The target is a STAS/SEC14 domain-containing protein from Adhaeribacter radiodurans: MMVYESDCFELEYLPEYCLLVVRWMGILEIEELVLMIRKIVEVVDKYKIENILLDATYVEASKSLTAIKTGPVLEYFTAPWPLPTIKKIARVTSGHDPYDEAITQQYQTLLQFKASNIEFRNFKHHYEAMFWLIDKIK

The starting design is a 65-residue minibinder: MRKVNKKELAKILMDLDDKLVEAYFAAVKAGASYAELKRKFYARVANFAKELEVLKMKDDEEVEV

This is the structural model for those sequences.
């Protein structure tokens, strides 16, 4: 079920798996990133979502976004909003964009520091991420 | 008539995914518009339906291709 759609990102809810699929496409600006985070939090709370797939395969960070370093800014946008129901987050990356690689490393560090109960993994392929997310919720 | 299992289908899906990524970024280098790039992303959504079918298969299940 598509629960939000814009020119640069989509949110699809799969209730069978308590899963939110977040898809990015095209150039990502800071304003779109802020909007996406707010929409994710809203949808997670509404449906009590447990699993997130962040599909960043086709994302390209803008020059203005890539000029925004790094730990403090990412911490501000991802810091302490409530994702109390989230158990697993999978990120799918193409490895094409150097900024994506740097963000991935900092994001993993931030999650380990802030939310030790959330499992976070990066994958090259969408299938691998989905397999890990839905590998028989026991 | 050829039969494949879940692991073989998963490899086929991942190989297709690699090709889509390559085509997408080749189009970006060629100056493609966002409308064109969104069409390639739409093909990925169609592959997602097939992916969910494969994910639901039992490990020893086979299908014809």
């Amino acid at each position: 079920m598509m629960v939000y759609e814009s020119d640069c990102f989509e949110l699809e809810y799969l209730p069978e798996y308590c899963l939110l699929v977040v898809r990015w496409m095209g150039i990502l600006e800071i304003e779109e990133l802020v909007l996406m985070i707010r929409k994710i939090v809203e949808v997670v709370d509404k449906y009590k979502i447990e699993n997130i797939l962040l599909d960043a395969t086709y994302v390209e960070a803008s020059k203005s976004l890539t000029a925004i370093k790094t730990g403090p800014v990412l911490e501000y946008f991802t810091a302490p909003w409530p994702l109390p129901t989230i158990k697993k987050i999978a990120r799918v990356t193409s490895g094409h964009d150097p900024y994506d690689e740097a963000i991935t490393q900092q994001y993993q560090t931030l999650l380990q520091f802030k939310a030790s109960n959330i499992e976070f993994r990066n994958f090259k392929h969408h299938y691998e991420a989905m397999f890990w997310l839905i590998d028989k919720i026991k | 008539m050829r039969k494949v299992n879940k692991k073989e289908l998963a490899k086929i899906l991942m190989d297709l995914d690699d090709k889509l990524v390559e085509a997408y970024f080749a189009a970006v280098k060629a100056g493609a518009s966002y409308a064109e790039l969104k069409r390639k992303f739409y093909a990925r959504v169609a592959n997602f339906a097939k992916e969910l079918e494969v994910l639901k298969m039992k490990d020893d299940e086979e299908v014809e291709v």

The binder lays two helices across the target. The first meets the target's loop residues Met25, Tyr58, His96 and His125. The second runs from Met25 over a strand surface bearing Arg23 and Asp55, then reaches a helix presenting Tyr127, Met130, Phe131 and Ile134. All structures and outcomes here are computed predictions, not measurements.

## Trial 1: positions 17 and 50

With Asp17 to Glu and Lys50 to Leu, the binder is predicted to hold the target more firmly. Asp17 only grazes the target, whereas the longer Glu packs against the target's His125 and His126 and hydrogen bonds to the His126 backbone. Neither residue at position 50 makes lasting contact. Extra reach at 17 is the likelier explanation, though the mutations are not tested separately. Both carry forward into the current lead.

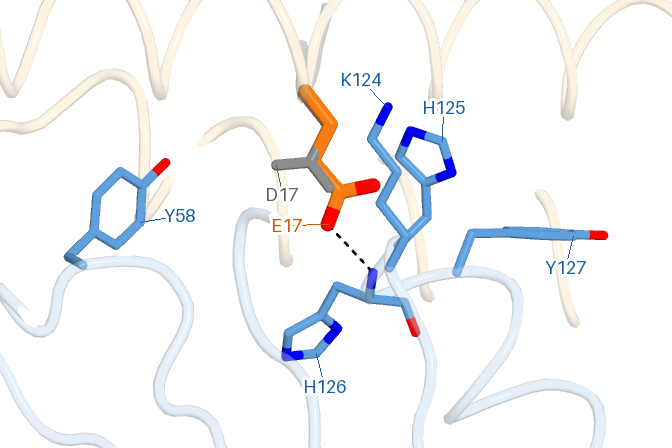
Asp17 to Glu near the target's His125 and His126, with the old side chain gray, the new one orange and target residues blue. These views use one predicted model apiece and draw its polar contacts as dashes; the description keeps to bonds found in a majority of the models.

## Trial 2: position 17

The binder carrying Glu17 to Leu falls far short of the current lead in predicted binding. No reliable pose emerges, so its contacts cannot be read. Leucine's side chain cannot hydrogen bond to the target's His126 backbone as glutamate's does, which may explain the loss.

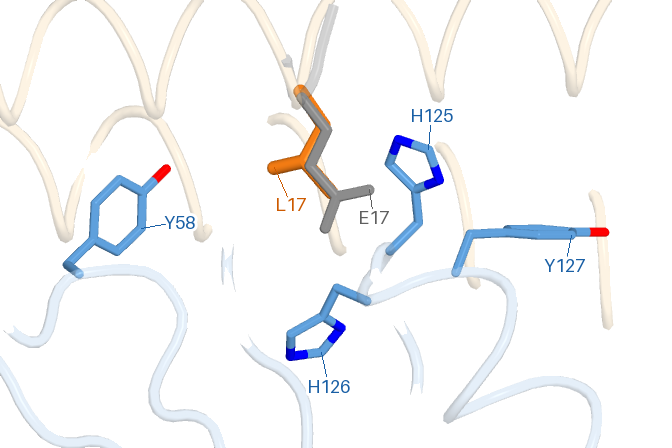
Glu17 to Leu, overlaid on the earlier pose beside the target's His125 and His126.

## Trial 3: positions 24 and 25

Predicted binding drops given Tyr24 to His and Phe25 to Trp. Tyr24 rests on the target's Met25 and Tyr58 and hydrogen bonds to the Tyr58 backbone, while the smaller His keeps only the Tyr58 packing. Trp25 retains phenylalanine's contacts, reaches the target's Glu60 and hydrogen bonds to its Ser94. The losses at 24 may outweigh those gains, but either mutation could be responsible.

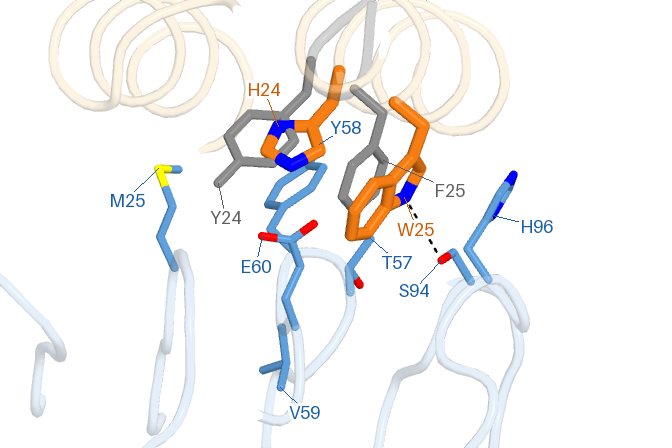
Tyr24 to His and Phe25 to Trp among the target's Met25, Tyr58, Ser94 and His96.

## Trial 4: positions 20 and 44

Modeling suggests that, upon Leu20 to Val and Arg44 to Ile, the binder loses affinity. Position 20 just brushes the target's Tyr58 either way. Arg44, on the second helix, forms a salt bridge with the target's Glu10 and lies against its Met25 and Tyr58. The short, uncharged Ile keeps none of this, making it the main suspect.

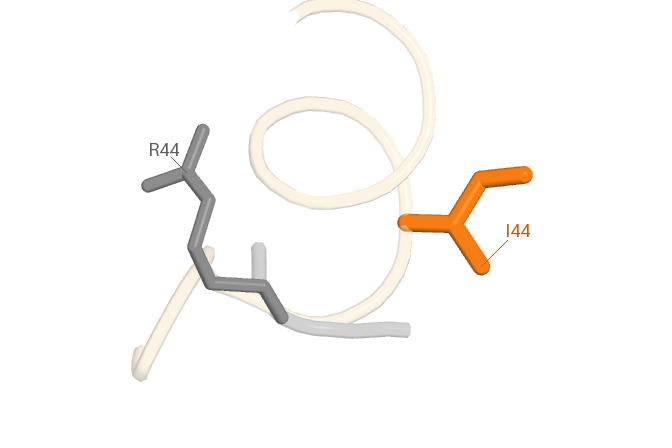
Arg44 to Ile, with the old binder overlaid on the new pose and no target residue near enough to draw.

## Trial 5: positions 17 and 34

As a result of Glu17 to Trp and Tyr34 to Leu, predicted affinity decreases sharply, and the complex cannot be modeled with confidence. In the current lead, Tyr34 touches the target's Gly26 and Ile27 and hydrogen bonds to its Glu60, while Glu17 bonds to the target's His126 backbone. Both mutations remove a hydrogen-bonding oxygen group, and their effects cannot be separated.

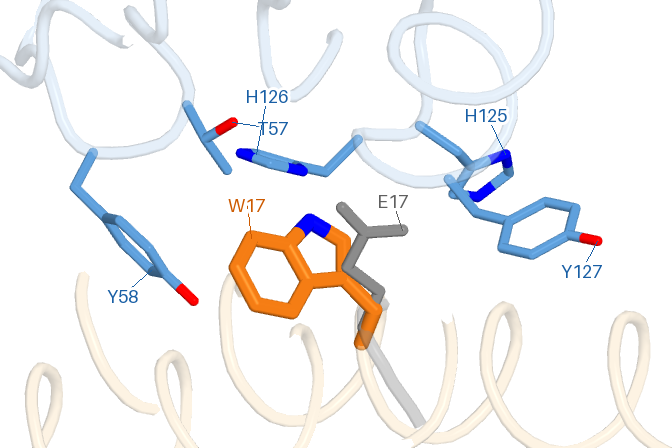
Glu17 to Trp, overlaid on the earlier pose near the target's Tyr58, His125 and His126.

## Trial 6: positions 14 and 21

With Met14 to His and Val21 to Ser, the binder is expected to grip the target less firmly. His14 keeps methionine's contacts with the target's His125 and Glu128. The binder's Val21 sits against the target's Tyr58 and Ser94, but Ser only skims Thr57 and Tyr58. Losing nonpolar bulk beside that aromatic ring is a plausible cost.

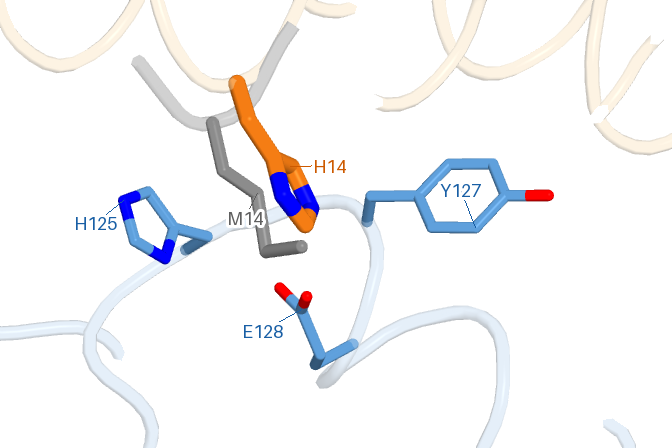
Met14 to His beside the target's His125, Tyr127 and Glu128.

## Trial 7: position 59

The binder carrying Asp59 to Gln greatly underperforms the current lead in modeled binding. Asp59, in a loop after the second helix, forms a salt bridge with the target's last residue, Lys138. Neutral Gln makes no stable contact, and the binder's Tyr24 also loses its hydrogen bond to the target's Tyr58 backbone. The charge probably helps, though one peripheral bridge hardly explains so large a fall.

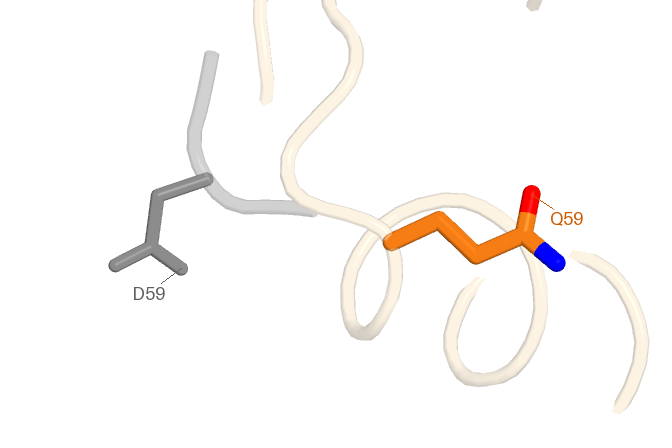
Asp59 to Gln, with the old binder overlaid on the new pose and no target residue in drawing range.

## Trial 8: position 44

Computed binding drops given Arg44 to Ile alone. Again, the salt bridge to the target's Glu10 and the packing on its Met25 and Tyr58 disappear. This mutation is therefore costly even without the change at position 20. Arginine's length and charge seem worth the repulsion from the target's nearby Arg23.

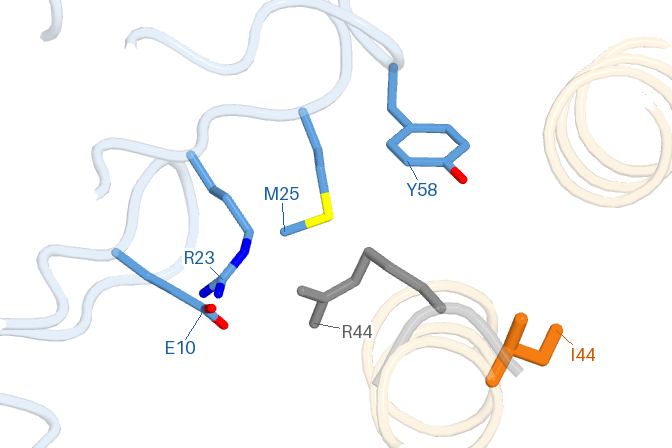
Arg44 to Ile near the target's Glu10, Arg23, Met25 and Tyr58.

## Trial 9: positions 25 and 44

Modeling suggests that, upon Phe25 to Gln and Arg44 to Trp, the binder loses much of its affinity. The prediction settles on no trustworthy pose. Gln removes a ring that lies against the target's Tyr58, Val59 and His96, and Trp cannot replace arginine's salt bridge. Either loss could contribute.

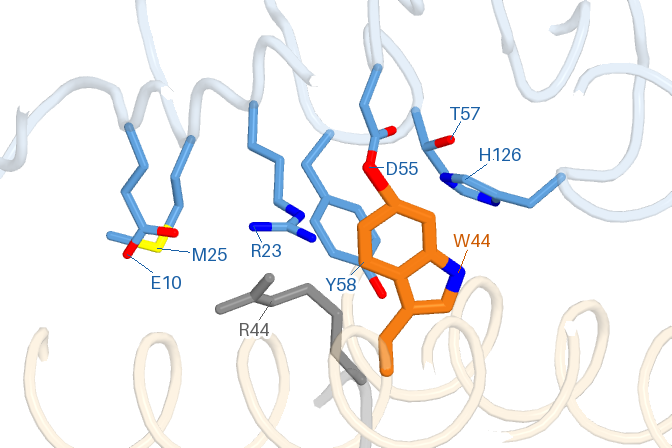
Arg44 to Trp among the target's Glu10, Arg23, Asp55 and Tyr58.

## Trial 10: position 45

As a result of Val45 to Lys, predicted affinity increases. Valine has no lasting contact here, but lysine reaches from the second helix to the target's strands, forming a salt bridge with Glu10 and packing against Arg23. The bridge apparently outweighs the like charge of Arg23.

Elsewhere, the binder's Glu17 gains a hydrogen bond to the target's His126 side chain, and its Asp18 pairs with the target's Lys124. Some contacts are lost, including the bond from the binder's Tyr24 to the target's Tyr58 backbone. Lys45 joins the current lead.

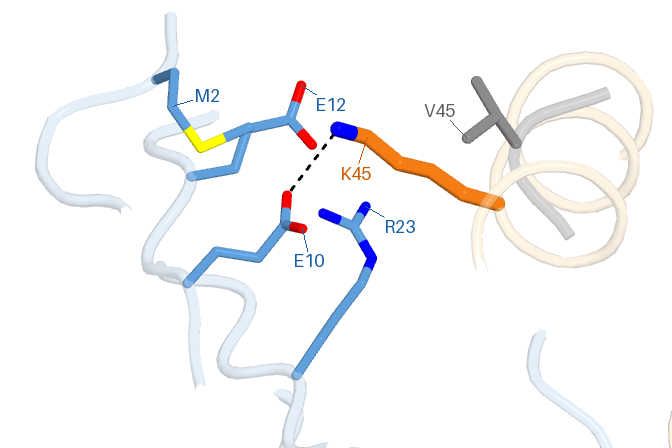
Val45 to Lys beside the target's Glu10, Glu12 and Arg23.

## Trial 11: positions 20 and 54

With Leu20 to Ile and Val54 to Ser, the binder is predicted to hold the target far less firmly. Position 20 stays on the fringe of the target's Tyr58. Val54 leans on the target's Tyr127, a contact the small, polar Ser gives up. Lost hydrophobic packing is the likelier cause, although the swap at 20 could also matter.

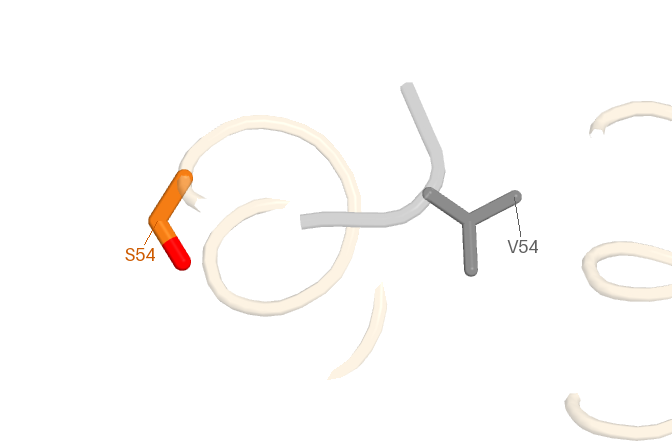
Val54 to Ser, with the old binder overlaid on the new pose and no target residue close enough to show.

## Trial 12: position 48

The binder carrying Phe48 to Met roughly matches the current lead in predicted binding. Phe48 fits against the target's Val21, Leu53, His126 and Met130. Methionine keeps His126 and trades the rest for Arg23, while the binder's Glu51 gains a hydrogen bond to that same histidine. A flexible nonpolar chain seems tolerable, but with no clear gain, Phe48 stays.

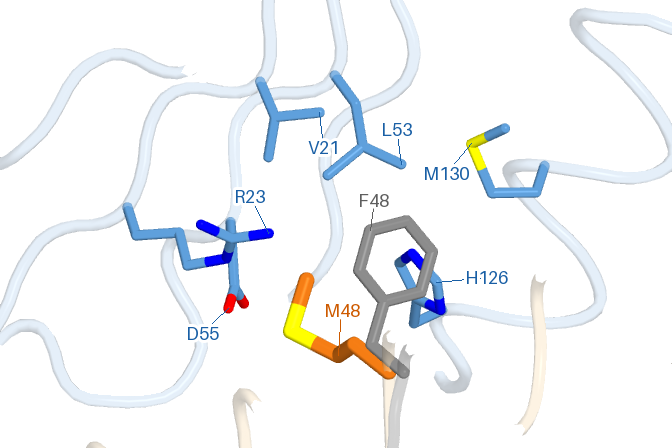
Phe48 to Met among the target's Val21, Arg23, Leu53, His126 and Met130.

## Trial 13: position 38

Modeled binding drops given Lys38 to Leu. Lysine hydrogen bonds to the backbone of the target's Asp7 and lies along its Met25. Leucine holds neither contact, and the binder shifts, bringing its Arg39 and Tyr42 onto the target's Tyr58. The long, amine-tipped side chain may help keep the second helix in register.

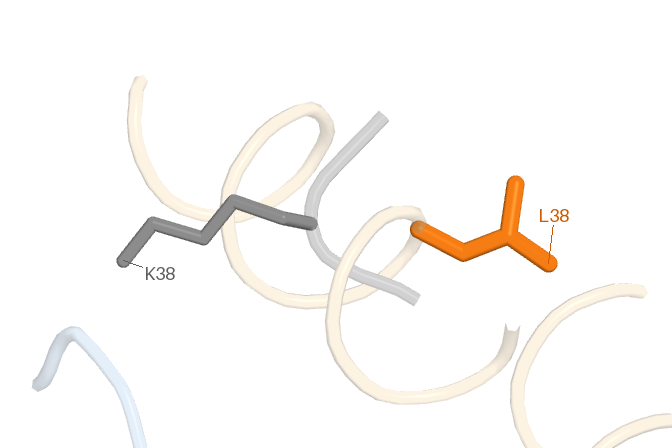
Lys38 to Leu, with the old binder overlaid on the new pose and no target residue near enough to appear.

## Trial 14: position 17

Modeling suggests that, upon Glu17 to Leu, this time with Lys45 present, the binder loses a great deal of affinity. Now the pose is readable. Leucine still packs against the target's His125 and His126, but the hydrogen bonds to the His126 backbone and side chain are gone. Filling the space is apparently not enough.

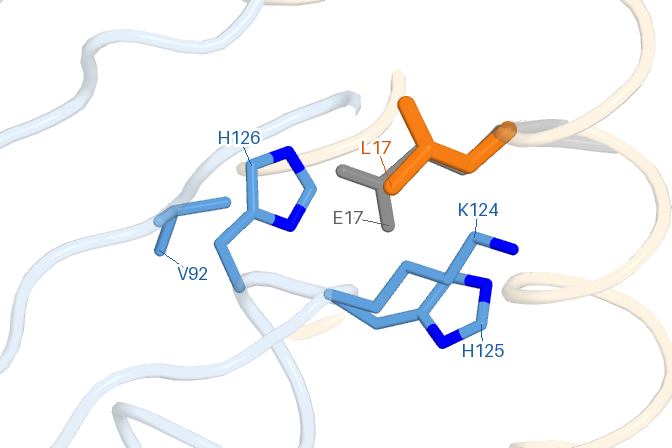
Glu17 to Leu beside the target's Val92, Lys124, His125 and His126.

## Trial 15: positions 17 and 24

As a result of Glu17 to Tyr and Tyr24 to Phe, expected affinity decreases. Tyr17 packs on the target's His125 and His126, but hydrogen bonds to its Thr57 instead of His126. The binder's Arg44 loses its own bond to that threonine. Phe24 preserves the packing on the target's Met25 and Tyr58, so suspicion falls mainly on position 17.

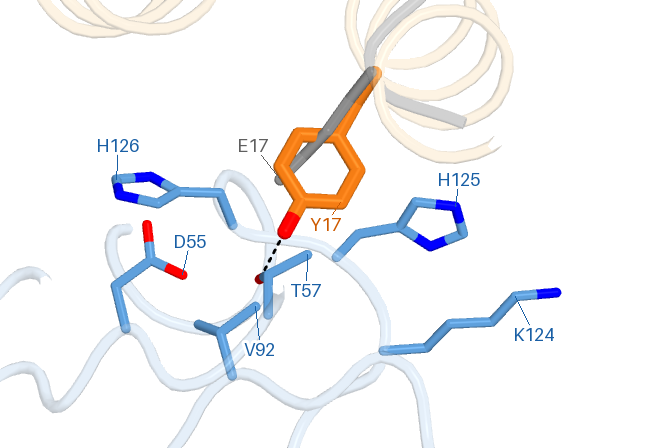
Glu17 to Tyr near the target's Thr57, His125 and His126.

## Trial 16: positions 14 and 17

With Met14 to Phe and Glu17 to Phe, the binder's predicted hold on the target is much weaker. Phe14 keeps the target's His125 and Glu128 but loses its Tyr127. Phe17 touches the target's Thr57, His125 and His126 without hydrogen bonding. That fits a need for glutamate's polar tip, though position 14 may share the blame.

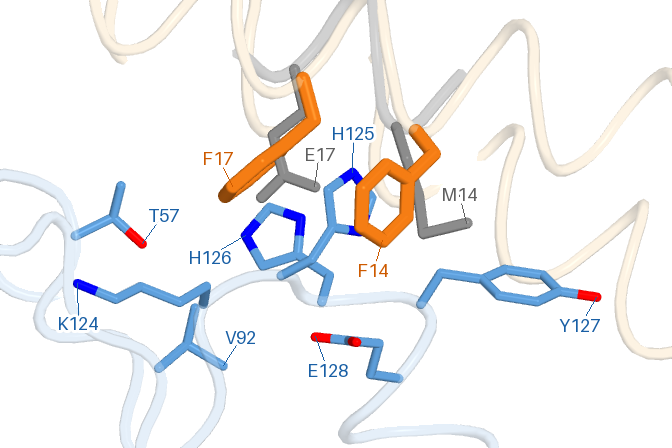
Met14 to Phe and Glu17 to Phe around the target's His125, His126, Tyr127 and Glu128.

## What this target wants

The best design comes from trial 10 and carries Asp17 to Glu, Val45 to Lys and Lys50 to Leu. It has a confidently modeled interface and is predicted to bind far better than the start: MRKVNKKELAKILMDLEDKLVEAYFAAVKAGASYAELKRKFYARKANFALELEVLKMKDDEEVEV

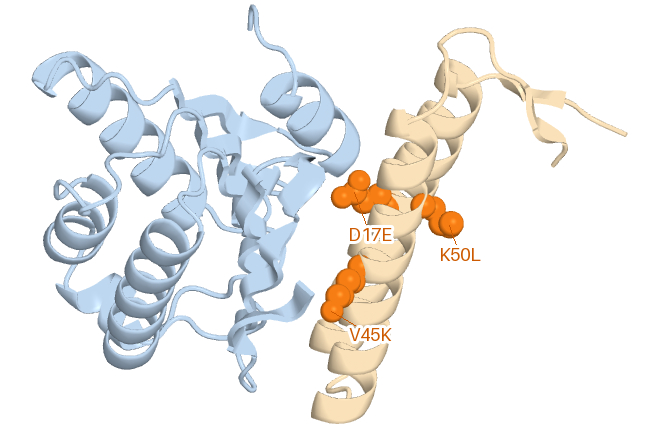
The final complex, with the target pale blue, the binder pale orange and side chains that differ from the start as orange spheres.

On the first helix, the predictions favor glutamate at 17, long and polar enough to hydrogen bond with the target's His126. On the second, they favor long, positive side chains: Lys38 toward the target's Asp7 backbone, Arg44 toward its Asp55 in the final pose, and Lys45 toward its Glu10. They also favor keeping the binder's Asp59, although its salt bridge is absent from the final interface.

Nonpolar packing supports these polar contacts. The binder's Val21, Tyr24, Phe25 and Phe41 surround the target's Tyr58, and its Met14, Val54 and Leu55 meet the target's Tyr127. Evidence for keeping these comes from paired mutations or, for Phe41 and Leu55, from contacts alone. Position 48 accepts either Phe or Met.

The predictions argue against hydrophobic replacements at 17, 38 and 44 and, more tentatively, against shrinking 21 or 54 to serine. They favor side chains that reach the target's polar groups while leaving the packing around its tyrosines intact.